The target is 23674_t:CDS:1, from Fungi incertae sedis.

Target sequence: MFSTRRQLEKRTGKSGTPRKVKSYDFNRLEYLQQLVTEYQDTRDQEAKYQILANLVNFAYDPINYNWLWQLNVVDLFLDTLTESDEKLKEFGLGGLCNLCLEKRNKEHIINYDGVPLIIQCLHDKNEEIMLSAITTLMFLLTDNEENEDILSESVKKRLEHLAQLENKRLKNLATIFLQDYFSKT

Starting minibinder: MKVKYLKLPEEVYPFRFPILLVLKYIYEKHGISEKDPGLEEQIKEFEEKEKRNKEILKEMEKLI

The two are predicted to dock like this:
């Protein structure tokens, strides 16, 4: 039976060819691994910014979630939140915002002390960081989440402050967050 | 390392989060009122950024 022999050869790699997943999927995983490795190894700061931004872009499309999960990219992004470099923090938080829509990443962020780091970003001076922090915290709360750190008095007070600012983006997001999650007050 | 990556122009450099989805959800849930006129402008701004992000993703596919 020719089909049975071909099936065995594909599984065992008997023809000297490794068993293949779809070549497109394998190439994507290998490429994303190369980006992660270069981000971690490079001493060229501009390359570091560009590679992180590329990873954030891949994280925007849910088709990449499984590959990025396998590569622990959520941890790579979490690590940026303690950086003194504002660009790395901004990009990494944007990446968390993109990834936290997926249940595995959401649970990982919550279970591995990501929430306090994101809450600290509410106090950043960079408006893009504050916007991403508000959005990420809202995503972490959707559907199933009753996180006492997020729904705390200190977070409420910070959001009330942001809701008074003239920046319309911050004002709108902070106001809606308060209305949706702190409305009993 | 000689990994290929897309050199991003600075104006799209920090854009990469789904704030647009949150704003659209809020808009639909709470409605737009005259008291929140800036929300529509924010939605339009993020729609333009999302269009650019989709174009960037297409360019990144060429690297793979």
């Amino acid at each position: 039976m020719f089909s049975t022999r071909r099936q065995l050869e594909k599984r065992t790699g008997k023809s000297g060819t490794p068993r293949k997943v779809k070549s497109y999927d394998f190439n994507r995983l290998e490429y994303l691994q190369q980006l992660v490795t270069e981000y971690q190894d490079t001493r060229d700061q501009e390359a570091k910014y560009q590679i992180l931004a590329n990873l954030v872009n891949f994280a925007y499309d849910p088709i990449n979630y499984n590959w990025l999960w396998q590569l622990n990219v959520v941890d790579l992004f979490l690590d940026t939140l303690t950086e003194s470099d504002e660009k790395l923090k901004e990009f990494g938080l944007g990446g968390l915002c993109n990834l936290c829509l997926e249940k595995r990443n959401k649970e990982h962020i919550i279970n591995y002390d990501g929430v306090p780091l994101i809450i600290q970003c509410l106090h950043d001076k960079n408006e893009e960081i504050m916007l991403s922090a508000i959005t990420t915290l809202m995503f972490l709360l959707t559907d199933n989440e009753e996180n006492e750190d997020i729904l705390s008095e200190s977070v409420k007070k910070r959001l009330e402050h942001l809701a008074q600012l003239e920046n319309k983006r911050l004002k709108n997001l902070a106001t809606i967050f308060l209305q949706d999650y702190f409305s009993k007050t | 390392m000689k990994v290929k990556y897309l050199k991003l122009p600075e104006e799209v450099y920090p854009f990469r989060f789904p704030i647009l989805l949150v704003l659209k959800y809020i808009y639909e849930k709470h409605g737009i009122s005259e008291k929140d006129p800036g929300l529509e402008e924010q939605i339009k701004e993020f729609e333009e950024k999302e269009k650019r992000n989709k174009e960037i993703l297409k360019e990144m596919e060429k690297l793979i």

Every structure, and every verdict on whether binding rises, falls or holds, is computed rather than measured.

## Positions 42 and 46

What happens when the binder's second helix has isoleucine in place of Gln42 and valine in place of Phe46?

Predicted affinity is about the same, so the starting design remains the current lead. Both original residues rest against target Arg169. Ile42 keeps that contact and the smaller Val46 loses it, while binder Glu45 gains a salt bridge to the arginine, which may compensate.

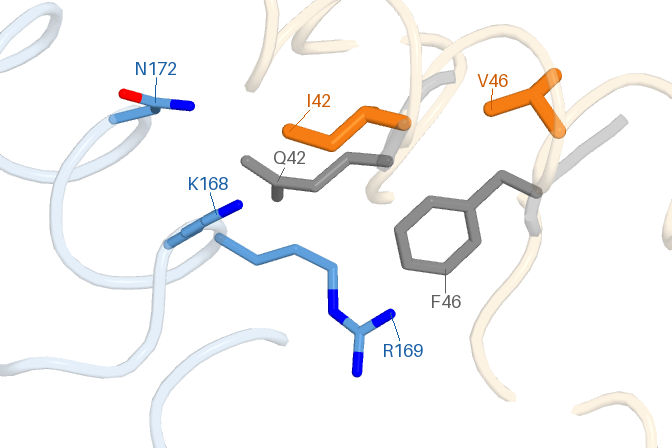
Isoleucine in place of Gln42 and valine in place of Phe46 near target Lys168, Arg169 and Asn172, with old side chains gray, new ones orange and target residues blue. Throughout, dashed lines are the polar contacts of just the one model drawn; the text follows the consensus of the predictions, so the two can differ.

## Positions 4 and 8

How does the binder's opening loop fare with arginine in place of Lys4 and phenylalanine in place of Leu8?

The pair is predicted to be harmless but no improvement, and is not kept. The two positions still hydrogen-bond to target Tyr31 and Gln50, respectively. These bonds use the binder's backbone, which may explain the tolerance.

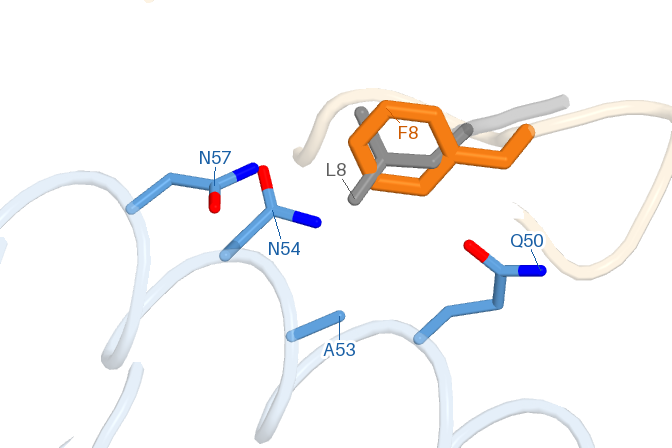
Phenylalanine in place of Leu8, near target Gln50 and Ala53.

## Positions 14 and 17

What follows from tyrosine in place of Pro14 and isoleucine in place of Phe17?

Predicted affinity is far higher, and this variant becomes the current lead. Where proline touches only target Phe91, Tyr14 also reaches Ala53, Val56 and Glu90, hydrogen-bonding to the last. Ile17 keeps the backbone bond to target Asn98 and adds contact with Tyr60. The tyrosine ring plausibly covers more nonpolar surface, though either replacement could be responsible.

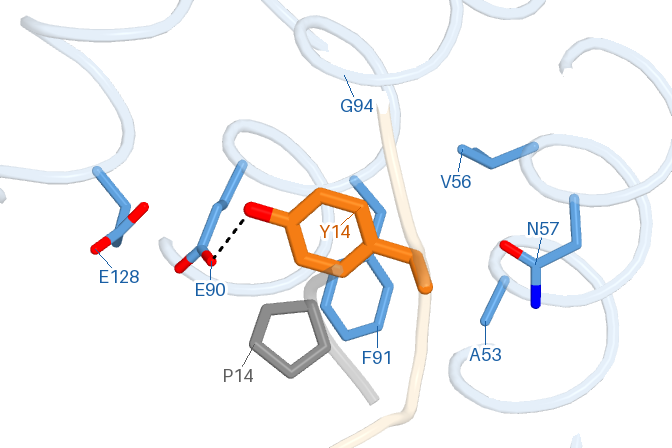
Tyrosine in place of Pro14, near target Ala53, Val56, Glu90 and Phe91.

## Positions 5 and 8

What do methionine in place of Tyr5 and histidine in place of Leu8 do?

They are predicted to be very harmful and are dropped. Met5 still meets target Gln50 and Ile51 but trades Ala47 for Leu35, while His8 loses the backbone bond to target Gln50. Without that bond and the tyrosine ring, the loop may sit less securely.

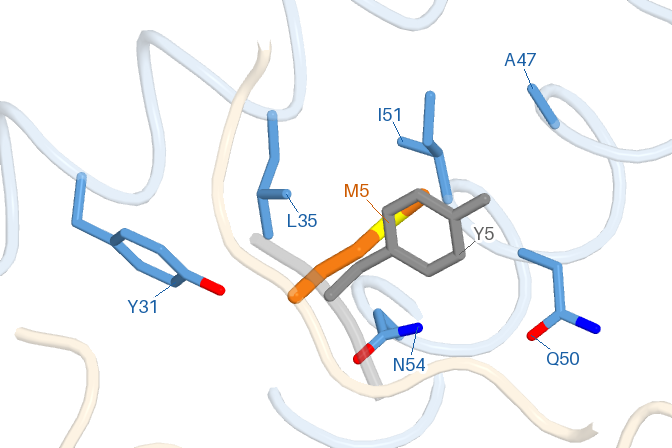
Methionine in place of Tyr5, near target Leu35, Ala47, Gln50 and Ile51.

## Positions 16 and 25

How does a variant with tyrosine in place of Arg16 and leucine in place of Tyr25 compare?

Its predicted affinity is far lower, so the current lead stands. Arg16 forms a salt bridge with target Glu128 and a hydrogen bond with Ser132, whereas the uncharged Tyr16 merely lies against target Gly94. Position 25 gives up only a glancing contact with target Asp180, making the lost arginine the likelier cause.

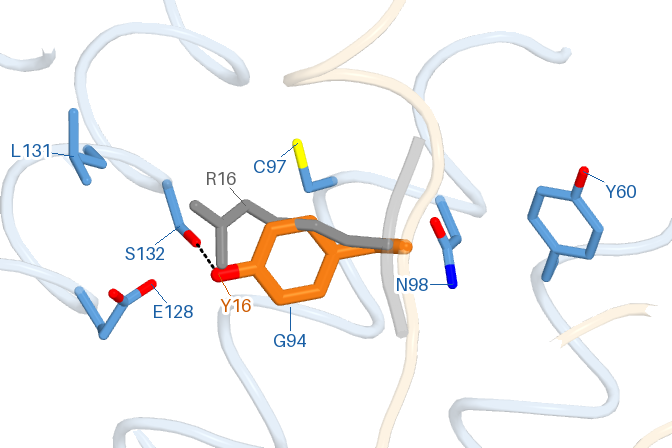
Tyrosine in place of Arg16, near target Gly94, Glu128 and Ser132.

## Positions 3 and 36

What is the effect of leucine in place of Val3 and phenylalanine in place of Asp36?

Together they are predicted to be very helpful, and both enter the current lead. Asp36 has no lasting partner, but Phe36 lies against target Asn172, Thr175 and Ile176. Leu3 loses valine's contacts with target Tyr31, Gln34, Leu35 and Glu38, and neighboring loop contacts rearrange. The new aromatic packing probably outweighs those losses.

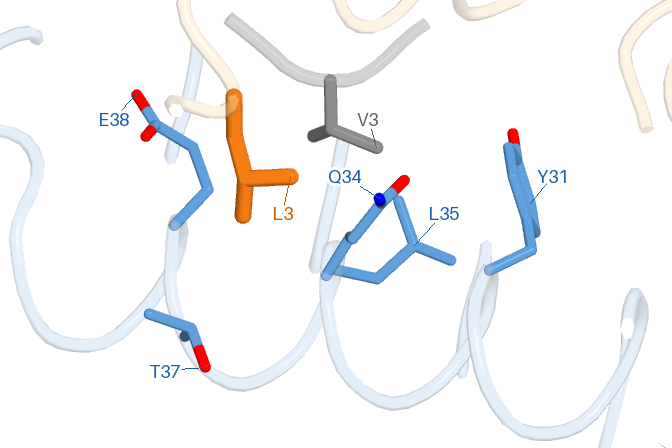
Leucine in place of Val3, near target Tyr31, Gln34, Leu35 and Glu38.

## Positions 21 and 54

What comes of phenylalanine in place of Leu21 and leucine in place of Lys54?

Predicted affinity hardly moves, and neither is kept. Phe21 retains contact with target Arg11, Leu101 and Phe139 and adds Gln7, while either residue at 54 touches target Tyr60. Binder Leu3 and Lys4 pick up contacts with target Tyr31, far along the chain from either replacement, with no evident net benefit.

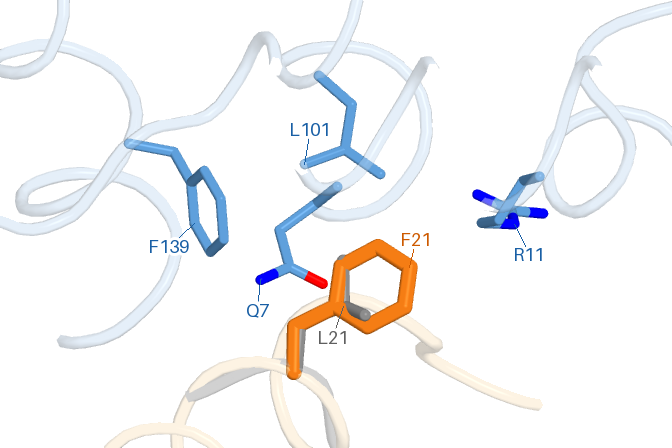
Phenylalanine in place of Leu21, near target Gln7, Arg11, Leu101 and Phe139.

## Positions 13 and 36

What if the binder carries methionine in place of Tyr13 and lysine in place of Phe36?

Predicted affinity is lower, and the variant is set aside. Met13 preserves the backbone bond to target Asn57 and adds contacts with Gln50, Ala53 and Phe91. Lys36, however, only grazes target Asn172 and Thr175 and loses Ile176, suggesting that a flexible, charged chain substitutes poorly for the ring.

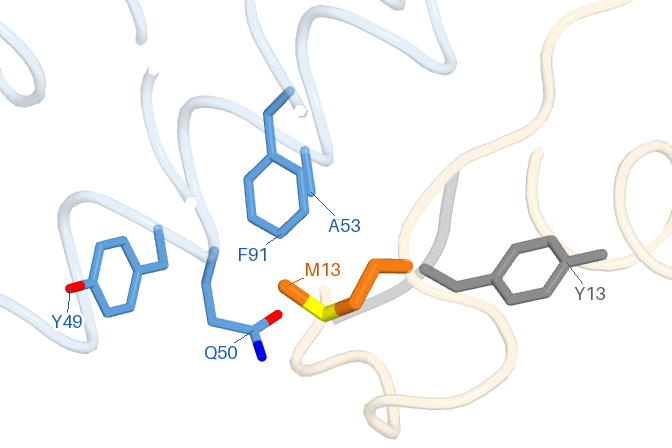
Methionine in place of Tyr13, near target Gln50, Ala53 and Phe91.

## Positions 14 and 29

How do phenylalanine in place of Tyr14 and threonine in place of Lys29 fare?

They are predicted to be harmless, without displacing the current lead. Phe14 loses the hydrogen bond to target Glu90 but stays against Val56 and Phe91. Thr29 loses a salt bridge to target Asp180. Both polar links appear dispensable, so the ring at 14 probably matters more than its hydroxyl.

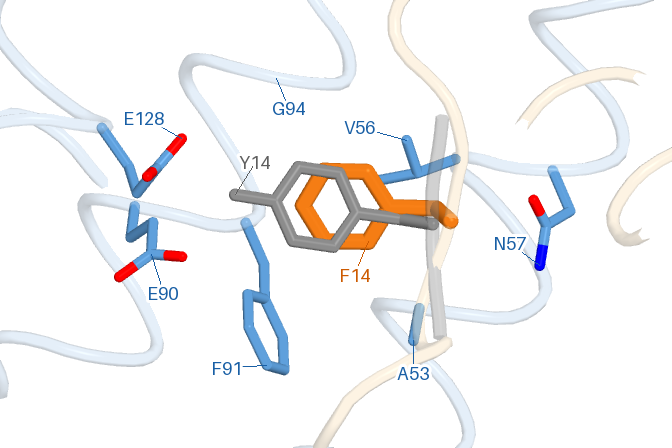
Phenylalanine in place of Tyr14, near target Val56, Glu90 and Phe91.

## Positions 36 and 64

What results from leucine in place of Phe36 and histidine in place of Ile64?

This variant has far lower predicted affinity and is discarded. Leu36 touches the same three target residues as phenylalanine. His64 gains target Tyr24 but loses Arg28 and Phe58. A polar ring may suit that site less than isoleucine does, although the smaller side chain at 36 could also contribute.

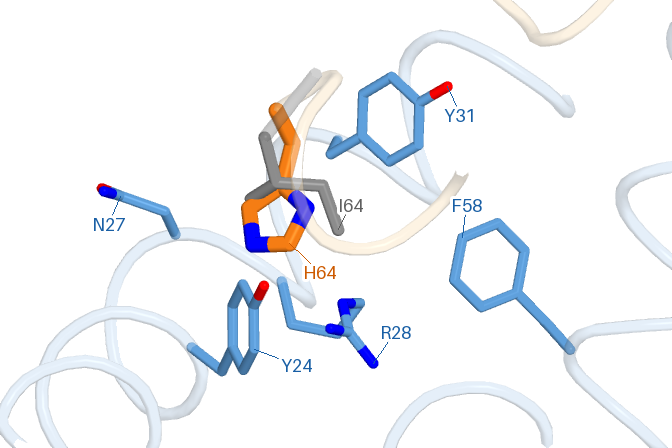
Histidine in place of Ile64, near target Tyr24, Arg28, Tyr31 and Phe58.

## Positions 10 and 26

What happens with tyrosine in place of Glu10 and tryptophan in place of Ile26?

The combination is predicted to be very harmful, leaving the current lead unchanged. Tyr10 gains contact with target Lys87. Trp26 exchanges target Asn172 and Ile176 for Met138 and a hydrogen bond to Asp180, and the binder shifts on the target. The bulky indole may not fit where isoleucine sits.

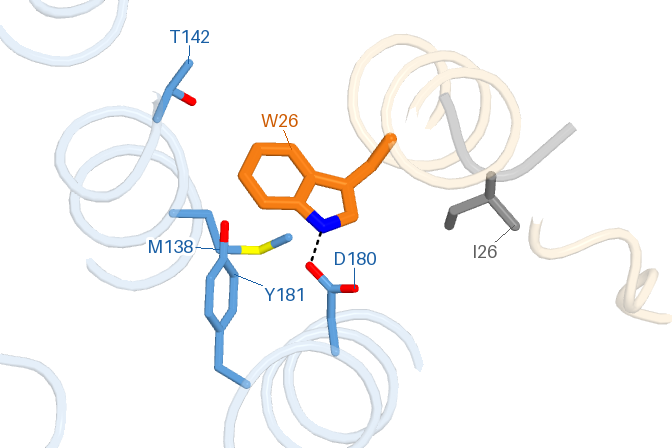
Tryptophan in place of Ile26, near target Met138 and Asp180, with the old binder overlaid on the new pose.

## Positions 3 and 8

Where do serine in place of Leu3 and tyrosine in place of Leu8 leave the design?

Predicted affinity stays about level, so neither is adopted. Ser3 adds a hydrogen bond to target Glu38. Tyr8 bonds to target Gln50 and Asn57 but gives up leucine's packing against Leu35, Ile51 and Asn54. The gains and losses may cancel.

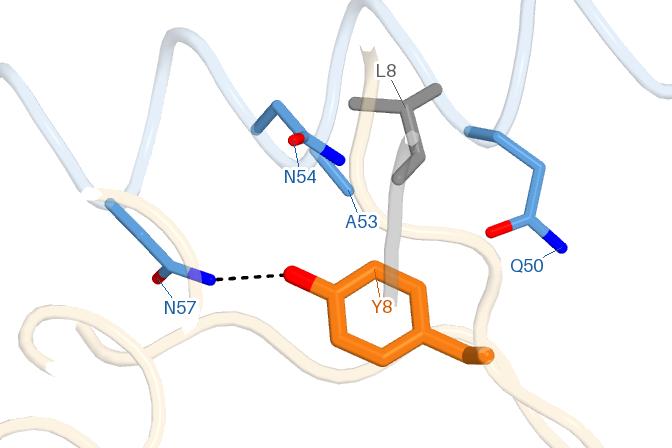
Tyrosine in place of Leu8, near target Gln50, Asn54 and Asn57, with the old binder overlaid on the new pose.

## Positions 3 and 12

What do valine in place of Leu3 and aspartate in place of Val12 bring?

Predicted affinity is higher, making this variant the current lead. Val3, the starting residue, again nestles against target Tyr31, Gln34, Leu35 and Glu38, and binder Lys4 and Tyr5 recover their earlier contacts. Asp12 loses valine's contacts with target Gln50 and Phe91 and only brushes Asn57. A better seated loop may explain the gain, but the two effects are not separated.

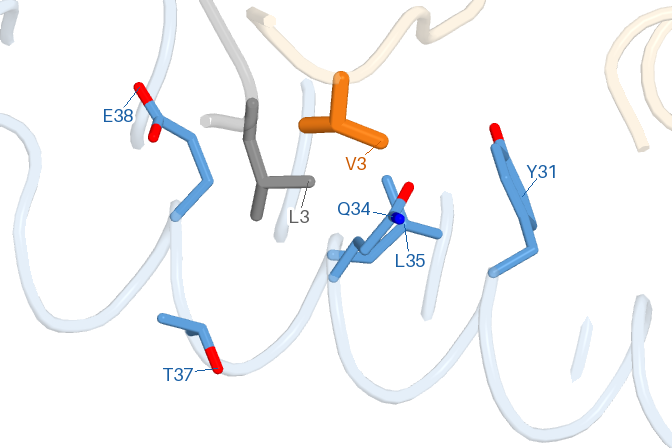
Valine in place of Leu3, near target Tyr31, Gln34, Leu35 and Glu38.

## Positions 46 and 60

How does the second helix respond to tyrosine in place of Phe46 and glutamine in place of Met60?

The replacements are predicted to be roughly neutral and are not carried forward. Tyr46 gains a hydrogen bond to target Arg169. Gln60, like methionine, touches target Asn54 and Phe58, and it adds hydrogen bonds to Asn54 and Asn57. These bonds may only repay the cost of removing water from polar groups.

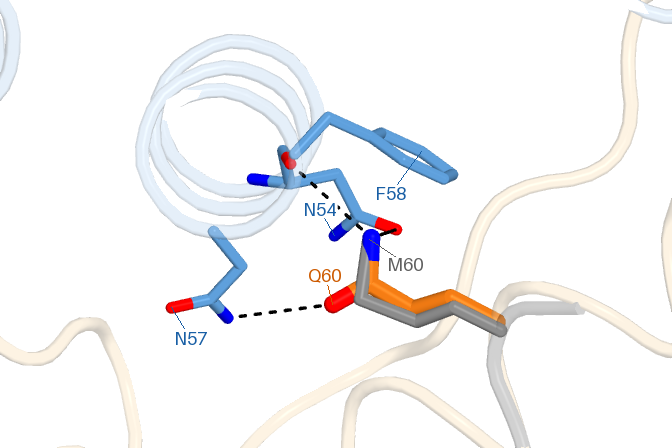
Glutamine in place of Met60, near target Asn54, Asn57 and Phe58.

## Positions 12 and 39

What is the outcome with glycine in place of Asp12 and phenylalanine in place of Leu39?

Predicted affinity is far lower, and the current lead stays. The old residues make only faint contacts, with target Asn57 and Asn172, and the new ones make none that last, so direct contacts do not explain the drop. Glycine may loosen the loop, since nearby binder Arg16 and Pro18 both lose contacts.

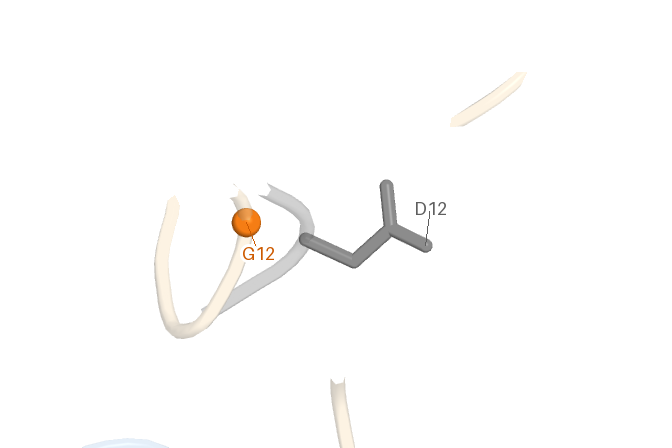
Glycine in place of Asp12, with no target residue close enough to draw.

## What the target favors

The best design overall is: MKVKYLKLPEEDYYFRIPILLVLKYIYEKHGISEKFPGLEEQIKEFEEKEKRNKEILKEMEKLI

It differs from the start by Asp12, Tyr14, Ile17 and Phe36. Its predicted affinity is far higher, and its interface is modelled with confidence.

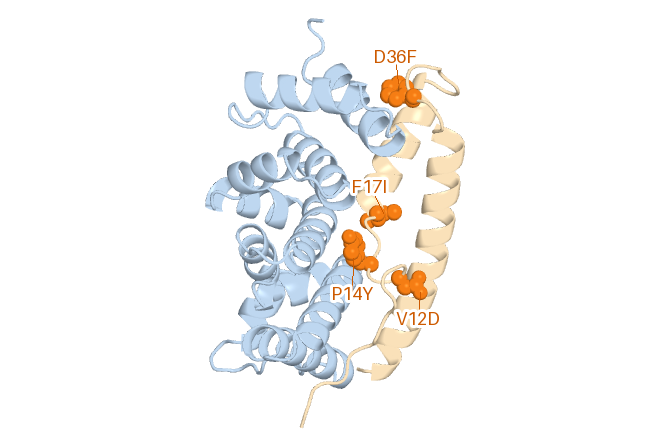
The final complex, with the target pale blue, the binder pale orange and side chains that differ from the start as orange spheres.

In the binder's opening loop, the predictions favor compact Val3 against target Tyr31 and Leu35, Tyr5 against target Ile51, and backbone hydrogen bonds from positions 4, 6 and 8. They also favor an aromatic ring at 14 beside target Val56 and Phe91, and arginine at 16 paired with target Glu128.

Further along, they favor hydrophobic side chains: Ile17 at target Tyr60, Ile26 and Phe36 at target Asn172 and Ile176, and Ile64 at target Phe58. Because replacements come in pairs, each preference is an inference.

Extra hydrogen bonds alone bring no evident predicted gain. The predictions argue against losing the ring at binder position 5, the backbone bond at 8 or the charge at 16, and against glycine at 12, tryptophan at 26, lysine or leucine at 36, and histidine at 64.